# Reading a Nanobody Interface on a Putative Transcriptional Regulator

Target, a putative transcriptional regulator (possibly one domain of it): MENREENLVKKTCRELGITQKELAKKIGVPNGTVNRWASTDDIPKMTVLALKLLMENRELKTGIEYITKGFSIFSKHQQKATV

Starting nanobody: QVQLQESGGGLVQAGGSLRLSCAASERTFSITAMGWFRQGPGKEREFAAAIRWRGGSTYYADSVKGRFTISRDNDKNTVYLQMNSLKPDDTAVYYCAAAEGVTEGEIGELVGYDYWGQGTQVTVSS

In silico complex, binder last:
């Protein structure tokens, strides 16, 4: 269990709601490689970039979902207003 | 964006000590290591010391081993460089740096670091 600060791989898995095995499949590397990154800070620059982009993509998708739901609600109220 | 601010530089006699500090403007999840580089007069910037964000593994250039100690205060988002037994050859501008991903083979290289401070002057007189 992490004492101070959560490792970047572990945080990414938690934020995305996936396992380390699922992350390995998603980014195209062996399970053992992801497990090693999760237990160390010896993480390549390209991997840090990939993890950041995955997290940013999730944030953007969530934002789009909120906007879409808002438009749907607005559209329903506009339809009712044309009685 | 991370901004790094060094402090603690100055003039000191040979054999003396100084402690440098580097405060990061914000804690960023993706920073995996922080370190110190230095640039002496007419020389290229060279590695001095680094520390990993998690686990606290430390790395030192041969020229400073046993004299310099790098450490980190997680609560203050700050790294320190304790410099003891200073020599005139240690005179340099000391730069704080931070890396978003860096391997053991790259931790002593400029290309490994993504963010840089403006530097603090250390002058060691004989």
């Amino acid at each position: 269990m992490e004492n101070r600060e959560e490792n970047l791989v572990k945080k990414t898995c938690r934020e995305l709601g996936i396992t380390q095995k699922e992350l390995a499949k998603k980014i195209g590397v062996p399970n053992g490689t992801v497990n090693r990154w999760a237990s160390t800070d010896d993480i390549p620059k390209m991997t840090v970039l990939a993890l950041k982009l995955l997290m940013e993509n999730r944030e953007l998708k969530t934002g789009i979902e909120y906007i879409t739901k808002g438009f749907s609600i607005f559209s329903k109220h506009q339809q009712k207003a044309t009685v | 964006q991370v901004q790094l601010q060094e402090s603690g530089g100055g003039l000191v006699q040979a054999g003396g000590s100084l402690r440098l500090s580097c405060a990061a403007s914000e804690r960023t999840f993706s920073i995996t290591a922080m370190g110190w580089f230095r640039q002496g007069p007419g020389k290229e910037r060279e590695f001095a010391a680094a520390i990993r964000w998690r686990g606290g593994s430390t790395y030192y250039a041969d020229s400073v081993k046993g004299r310099f100690t790098i450490s980190r205060d997680n609560d203050k988002n700050t790294v320190y460089l304790q410099m003891n037994s200073l020599k005139p050859d240690d005179t340099a501008v000391y730069y704080c740096a931070a890396a978003e991903g860096v391997t053991e083979g790259e931790i002593g290289e400029l290309v490994g670091y993504d963010y840089w401070g403006q530097g603090t002057q250390v002058t060691v007189s004989s």

## The site

The binder is a nanobody, and both chains are numbered sequentially along the sequences shown. Its three variable loops (CDR1, CDR2 and CDR3) meet two kinds of target surface. One is helical: Leu8, Lys11, Thr12, Glu15, Lys45, Val48, Leu51, Lys52 and Met55. The other is loop: Asn3 to Asn7, and Asp41 to Pro44. Greasy patches, acids and lysines therefore lie close together.

No assay was run: the structures and every effect on binding are computed by a model. Each variant is compared with the parent sequence, the best design so far, and its replacements are kept only if it is predicted to bind better.

## CDR2 and CDR3 along target residues 41 to 45

Arg52 of the binder sits in CDR2, near two target acids, Asp41 and Asp42. What happens with R52E?

Prediction: R52E is predicted to bind worse, and the parent sequence stays. Arg52 packs on both aspartates, forms a salt bridge with Asp42 and hydrogen-bonds to the backbone of Asp41. The model gives no reliable placement for Glu52. A likely reason is charge: an acid now faces acids.

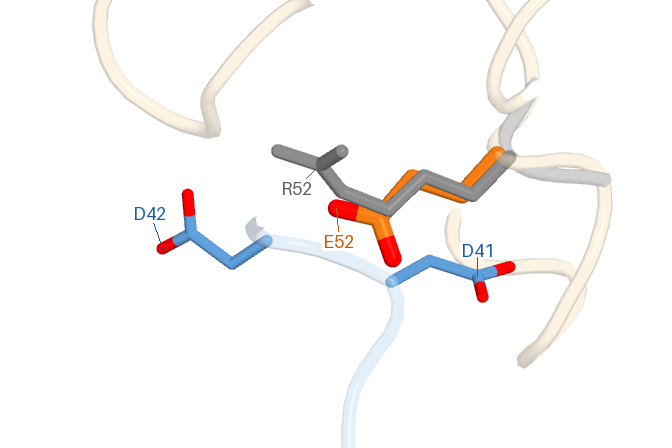
R52E laid onto the earlier design's pose, near target Asp41 and Asp42; old side chain gray, new one orange, target residues blue. In every panel, a dashed line is a polar contact in that particular model; a bond that most other predictions lack is treated as absent in the text.

Val102 lies in the binder's CDR3, beside the target's Ile43. Does one extra carbon matter in V102I?

Prediction: V102I is computed to be neutral, so Val102 stays in the parent sequence. The contact at this position is a hydrogen bond between the binder's backbone and that of Ile43, and it is present before and after. That probably explains the small effect, since the side chain takes no part in it.

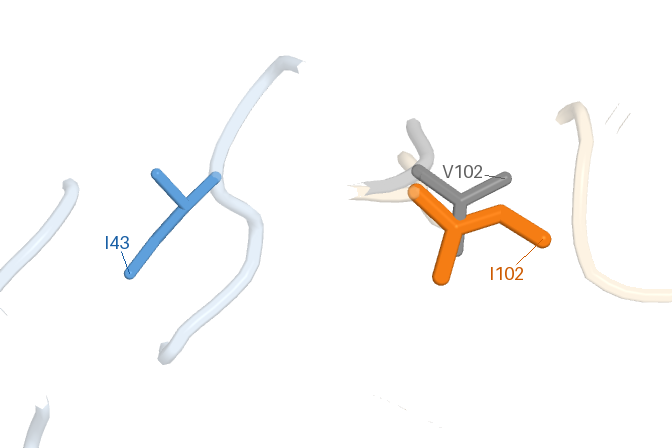
V102I beside target Ile43.

Two CDR3 glycines, Gly101 and Gly112, approach the target's Lys45. How does the pair G101E + G112K fare?

Prediction: the pair is predicted to diminish binding and is not kept. In the parent sequence each glycine's backbone hydrogen-bonds to Lys45; in the variant neither residue can be placed with confidence. Side chains may crowd a spot where glycine has none, but the pair cannot show which replacement does the harm.

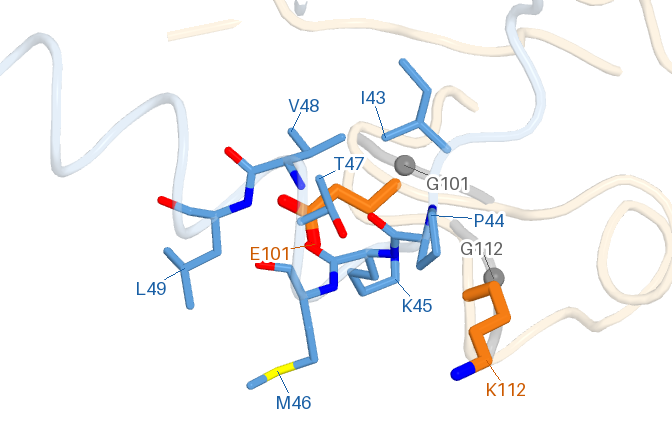
G101E + G112K laid onto the earlier design's pose, with target residues Ile43 to Leu49.

Arg27 in CDR1 and Arg54 in CDR2 are both basic. What if one loses its charge and the other keeps it, as in R27S + R54K?

Prediction: the modelled interaction is about as strong as before, and neither replacement is carried forward. Ser27 gives up a salt bridge with the target's Glu5. Lys54 keeps its packing on the target's Asn7 and Asp41 and its backbone hydrogen bond to Asp41, but brings its positive charge near the target's Lys10. Nearby, the binder's Phe29 trades Leu8 for Glu2, and its Thr32 now packs on Asp41. Gains and losses may simply offset.

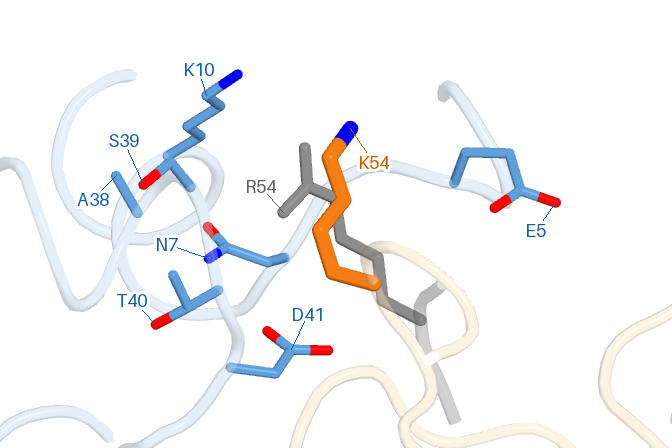
R54K near target Glu5, Asn7, Lys10 and Asp41.

Thr103 of CDR3 rests on the target's Pro44. Is its hydroxyl needed, or will T103V do?

Prediction: T103V is expected to bind about equally well, and the parent sequence keeps Thr103. Both side chains pack on Pro44. Valine is similar in size to threonine, which probably explains why so little changes.

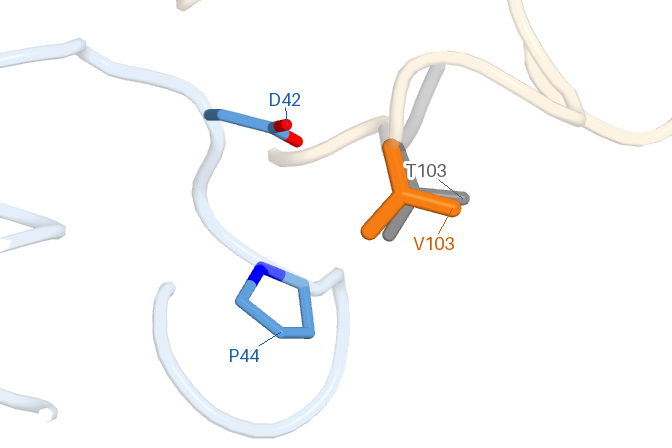
T103V near target Asp42 and Pro44.

Glu100 and Gly101 are neighbors in CDR3. What follows from shortening the acid and adding a greasy branch next to it, E100D + G101I?

Prediction: the variant is predicted to bind worse, and both replacements are dropped. Glu100 forms a salt bridge with the target's Lys52, while the backbone of Gly101 hydrogen-bonds to Lys45. Neither new residue has a trustworthy position in the model. The shorter acid may reach less well and isoleucine may be too bulky, but the two effects are not separated here.

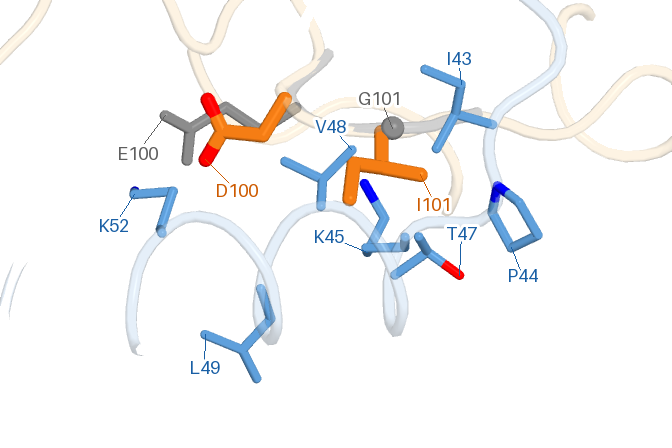
E100D + G101I laid onto the earlier design's pose, with target residues including Lys45, Val48 and Lys52.

What if Gly101 changes alone, to an acid that could attract the target's Lys45: G101D?

Prediction: G101D is computed to be unfavorable, so Gly101 remains. The parent's backbone hydrogen bond to Lys45 has no dependable counterpart in the variant. Opposite charge evidently does not rescue the prediction, and the likelier cause is the loss of glycine's small size.

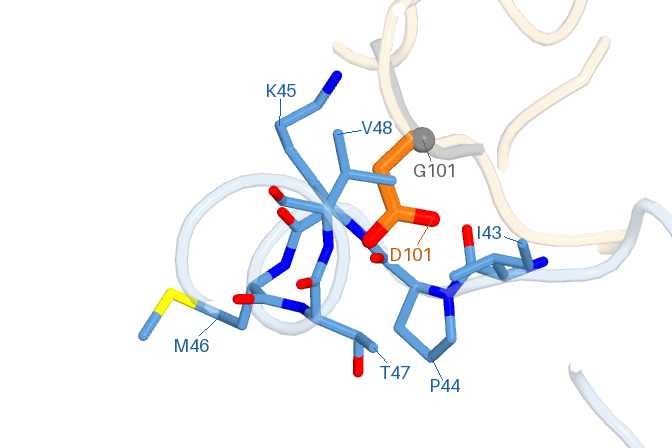
G101D laid onto the earlier design's pose, with target residues Ile43 to Val48.

Return to Arg52, this time with an uncharged, flexible side chain, alongside a slight trim in CDR3: R52M + T103S. Better or worse?

Prediction: the modelled interaction gets weaker, and the parent sequence is unchanged. Arg52's contacts with the target's Asp41 and Asp42, and Thr103's packing on Pro44, are not confidently replaced. Methionine cannot offer arginine's charge or hydrogen bonds, which may matter here, though the share due to T103S is unknown.

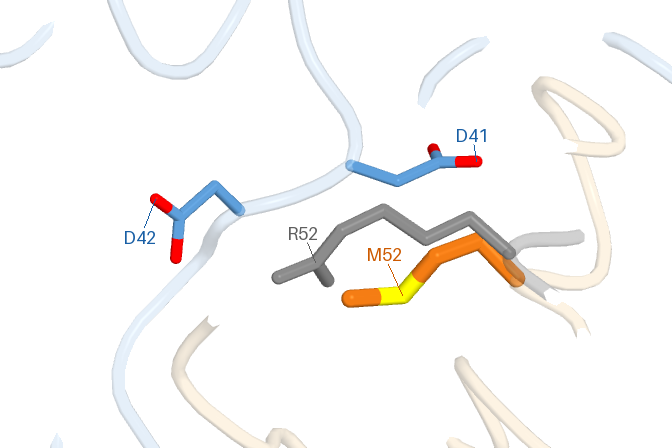
R52M near target Asp41 and Asp42.

## CDR1 and its neighbors beside the target's helices

Phe29 in CDR1 packs on the target's Leu8, Lys11 and Met55, while Arg54 in CDR2 lies by Asn7 and Asp41. What does F29Y + R54H do?

Prediction: the pair is predicted to boost binding, and both replacements enter the parent sequence. Tyr29 keeps phenylalanine's contacts and adds packing on Lys52. His54 keeps the backbone hydrogen bond to Asp41, while gaining another hydrogen bond to Asp41, one to the backbone of Glu6, and packing on Glu6. Both new side chains are aromatic and polar, which may suit this mixed surface. The credit belongs to the pair.

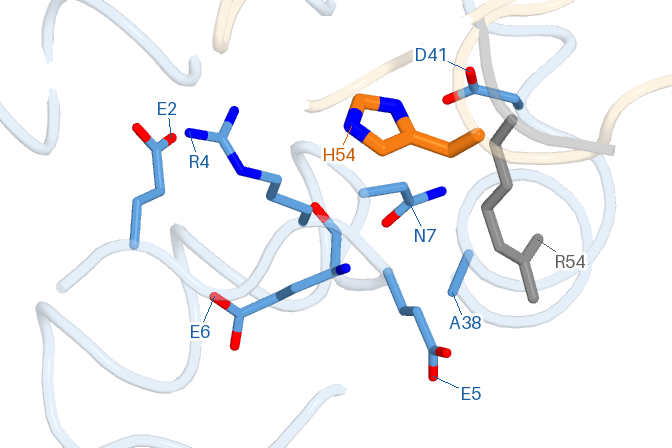
R54H near target Glu5, Glu6, Asn7 and Asp41.

Val111, late in CDR3, sits at the fringe of the interface. Does a rigid residue there, V111P, alter anything?

Prediction: V111P is predicted to leave binding about level, and Val111 stays. Before and after, the residue only grazes the target's Lys45, so there is little contact to gain or lose.

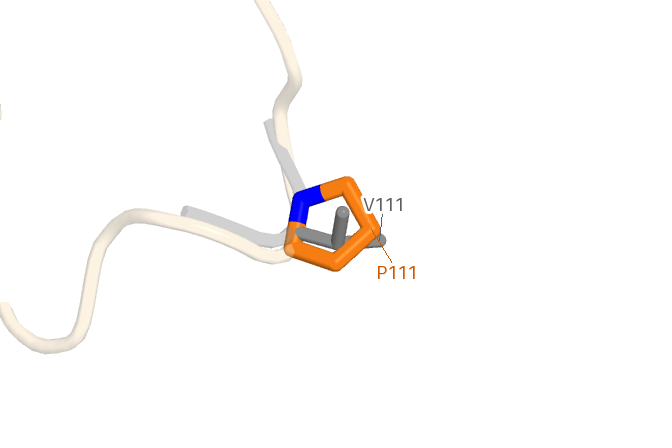
V111P, with no target residue close enough to be drawn.

Does position 29 need a ring? Y29V puts a small greasy side chain in its place.

Prediction: Y29V is predicted to bind worse, so Tyr29 is retained. Valine still packs on the target's Leu8 and Lys11 and picks up Asn7, but it loses Lys52 and Met55. It is probably too small to cover the same surface.

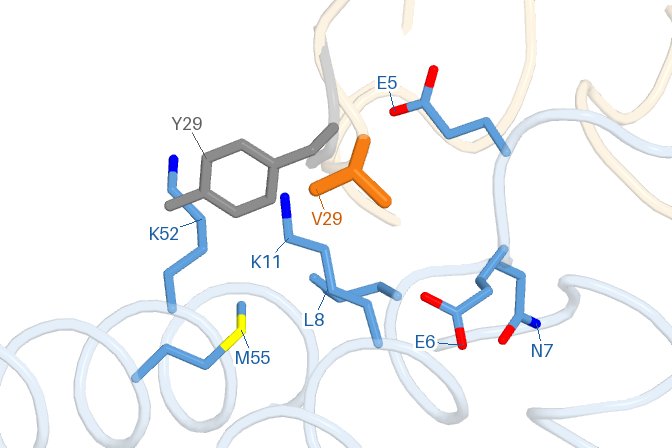
Y29V near target Leu8, Lys11, Lys52 and Met55.

Next door in CDR1, Ser30 packs on the target's Lys52, with greasy helix residues nearby. What does S30L bring?

Prediction: binding is expected to stay about the same, and Ser30 stays too. Leu30 adds packing on Leu8 and Val48, as a larger greasy side chain might. Yet the binder's Tyr29 no longer packs on Lys52, and its Glu100 loses the salt bridge there. The new contacts may only pay for the old.

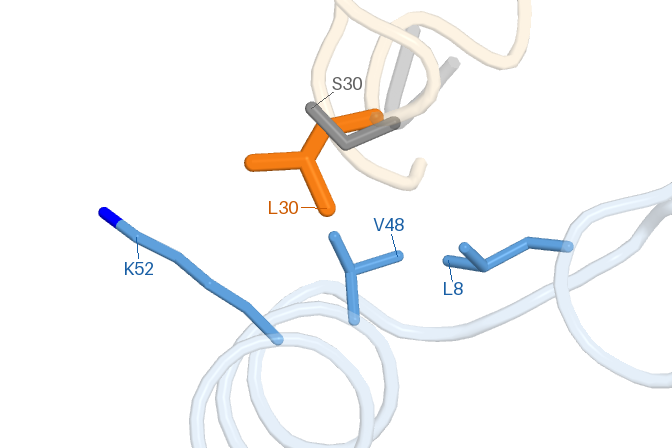
S30L near target Leu8, Val48 and Lys52.

And if position 30 grows but stays polar, as in S30N?

Prediction: S30N is computed to be unfavorable and is set aside. Asn30 still packs on Lys52, but Tyr29 shifts: it gains a hydrogen bond to the backbone of the target's Asn3 and packing on Glu6, and loses Lys52 and Met55. The lost packing on the helices may cost more than the polar gains return.

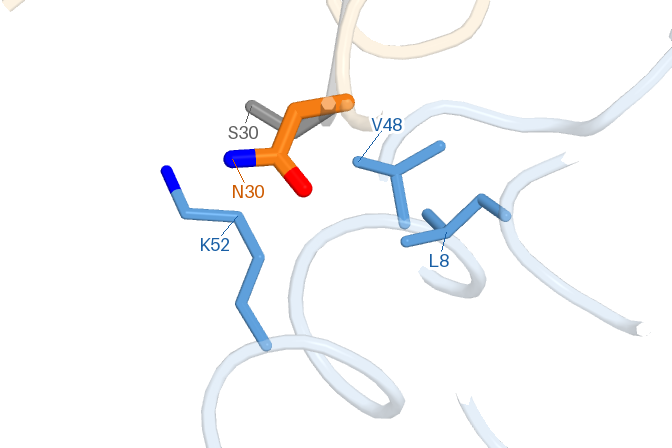
S30N near target Leu8, Val48 and Lys52.

Now remove the hydroxyl from Tyr29 and add an amide farther along CDR1: Y29F + T32N. Do new hydrogen bonds carry the day?

Prediction: the variant is predicted to diminish binding, and neither replacement is kept. Asn32 does hydrogen-bond to the backbones of the target's Asp41 and Ile43, where Thr32 makes only marginal contact, and the backbones of Glu100 and Gly101 gain hydrogen bonds to Lys45. But Phe29 packs on Lys11 alone, without Leu8, Lys52 or Met55. That loss may outweigh the gains, though the two replacements are not tested apart.

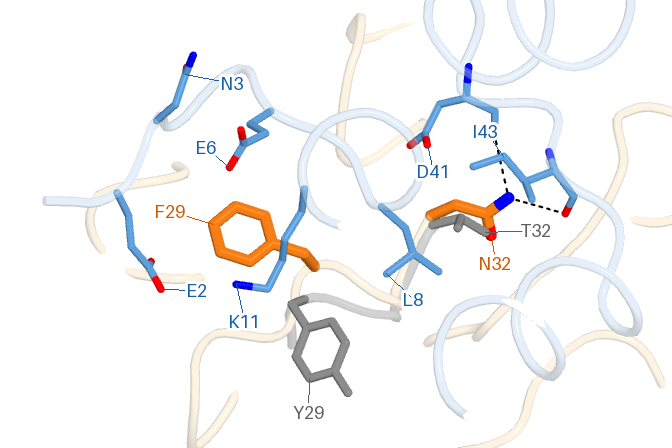
Y29F + T32N near target Leu8, Lys11, Asp41 and Ile43.

Is the charge on the binder's Glu100 useful? E100S removes it on its own.

Prediction: E100S is predicted to bind worse, so Glu100 remains. The salt bridge with the target's Lys52 disappears, and Ser100 makes only slight contact with Lys45 and Val48. Losing an acid among lysines is the plain candidate for the cause.

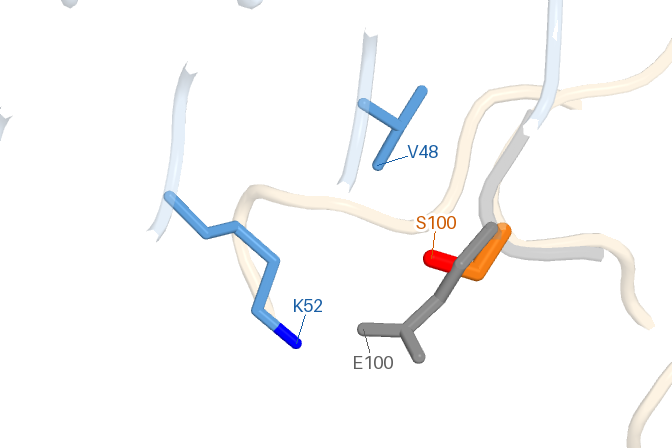
E100S near target Val48 and Lys52.

Position 30 can also take a long, charged side chain. How does S30K do?

Prediction: S30K is predicted to bind far worse, and Ser30 holds its place. The model offers no credible position for Lys30. The probable problem is like charge, since Ser30 packs directly on the target's Lys52.

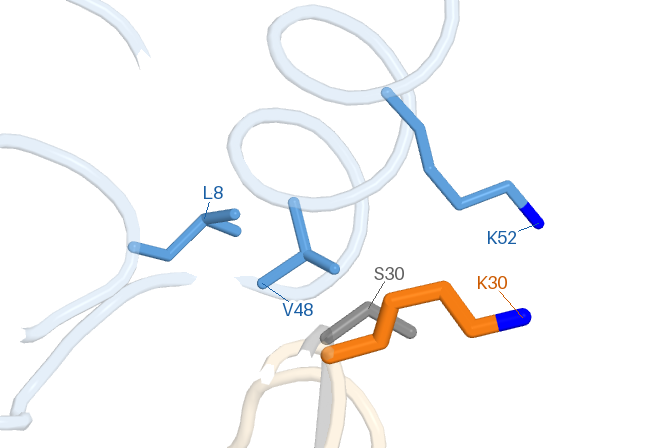
S30K near target Leu8, Val48 and Lys52.

## CDR2 by the aspartates, CDR1 by the helices

Arg52 still faces the target's Asp41 and Asp42. What if an aromatic residue with a hydroxyl stands there instead, R52Y?

Prediction: the modelled interaction gets stronger, and R52Y joins the parent sequence. Tyr52 gives up the salt bridge but still packs on both aspartates and hydrogen-bonds to Asp42. The backbone of Glu100 also gains a hydrogen bond to Lys45. Tyrosine may work because it combines a broad ring with polarity, which neither glutamate nor methionine does.

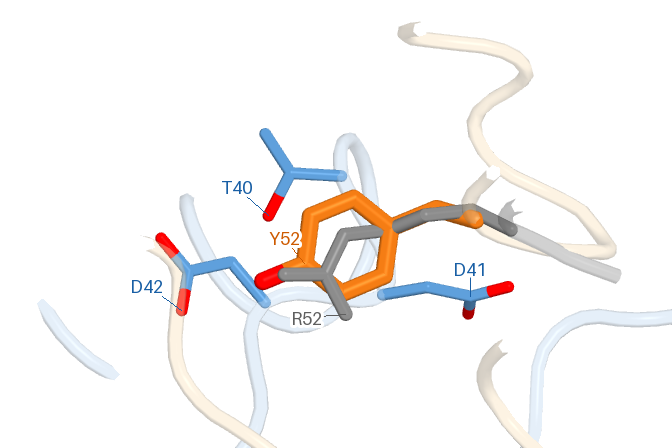
R52Y near target Thr40, Asp41 and Asp42.

Finally, give Ser30 the largest aromatic side chain: S30W. Does it fit?

Prediction: S30W is predicted to boost binding and is kept. Trp30 packs on the target's Leu8, Thr12, Val48, Leu51, Lys52 and Met55. Tyr29 leaves Lys52 and Met55, but packs on Glu15 and hydrogen-bonds to Thr12; the backbones of His54 and Glu5 also pair. Thr32's packing on Asp41 is lost. Tryptophan's large greasy surface probably covers more of the helices than leucine could.

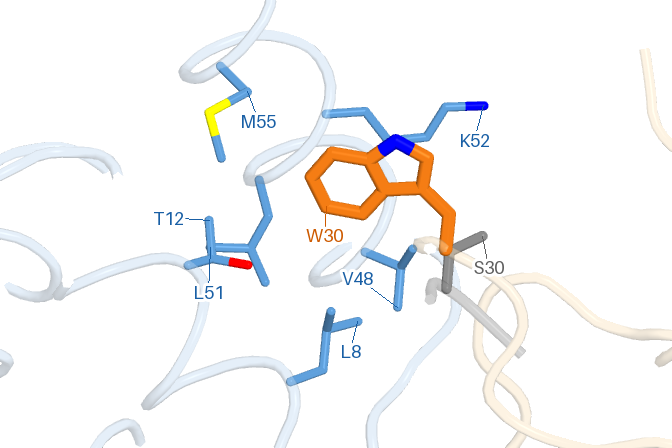
S30W near target Leu8, Thr12, Val48, Leu51, Lys52 and Met55.

## The whole interface

The best design carries F29Y, S30W, R52Y and R54H. It is predicted to bind far better than the starting nanobody, with moderate confidence in its modelled interface.

Final nanobody: QVQLQESGGGLVQAGGSLRLSCAASERTYWITAMGWFRQGPGKEREFAAAIYWHGGSTYYADSVKGRFTISRDNDKNTVYLQMNSLKPDDTAVYYCAAAEGVTEGEIGELVGYDYWGQGTQVTVSS

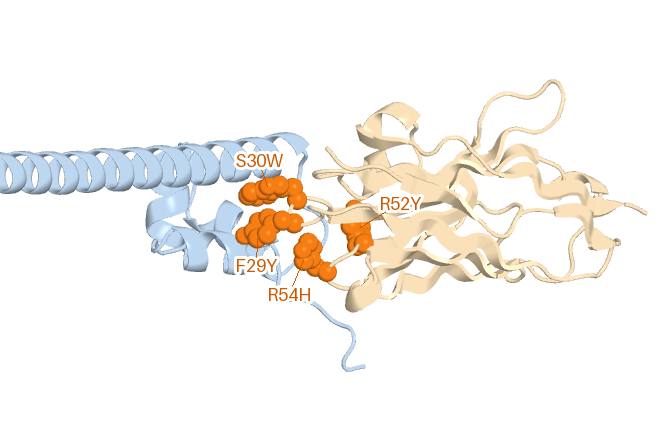
The whole final complex, target pale blue and binder pale orange, with side chains that differ from the start as orange spheres.

What does this target want from a binder? Against its helices, the predictions favor broad aromatic side chains in CDR1. Tryptophan at position 30 is the clearest case: leucine there is neutral, asparagine worse and lysine far worse. At position 29 tyrosine is favored over valine, while its advantage over phenylalanine is less certain, because those comparisons always include a second replacement.

Beside Asp41 and Asp42, the predictions favor tyrosine at position 52, then arginine, and disfavor glutamate; methionine also does poorly, but only alongside T103S. Histidine at position 54 belongs to a favorable pair, so its own share is unknown.

In CDR3, the predictions favor keeping Glu100 near Lys52 and leaving Gly101 without a side chain near Lys45. Gly112 is probably best left alone too, though it is tested only together with Gly101. Positions 102, 103 and 111 tolerate V102I, T103V and V111P, so they look like poor places to seek large gains. Above all, the predictions advise against placing an acid by the aspartates or a lysine by Lys52.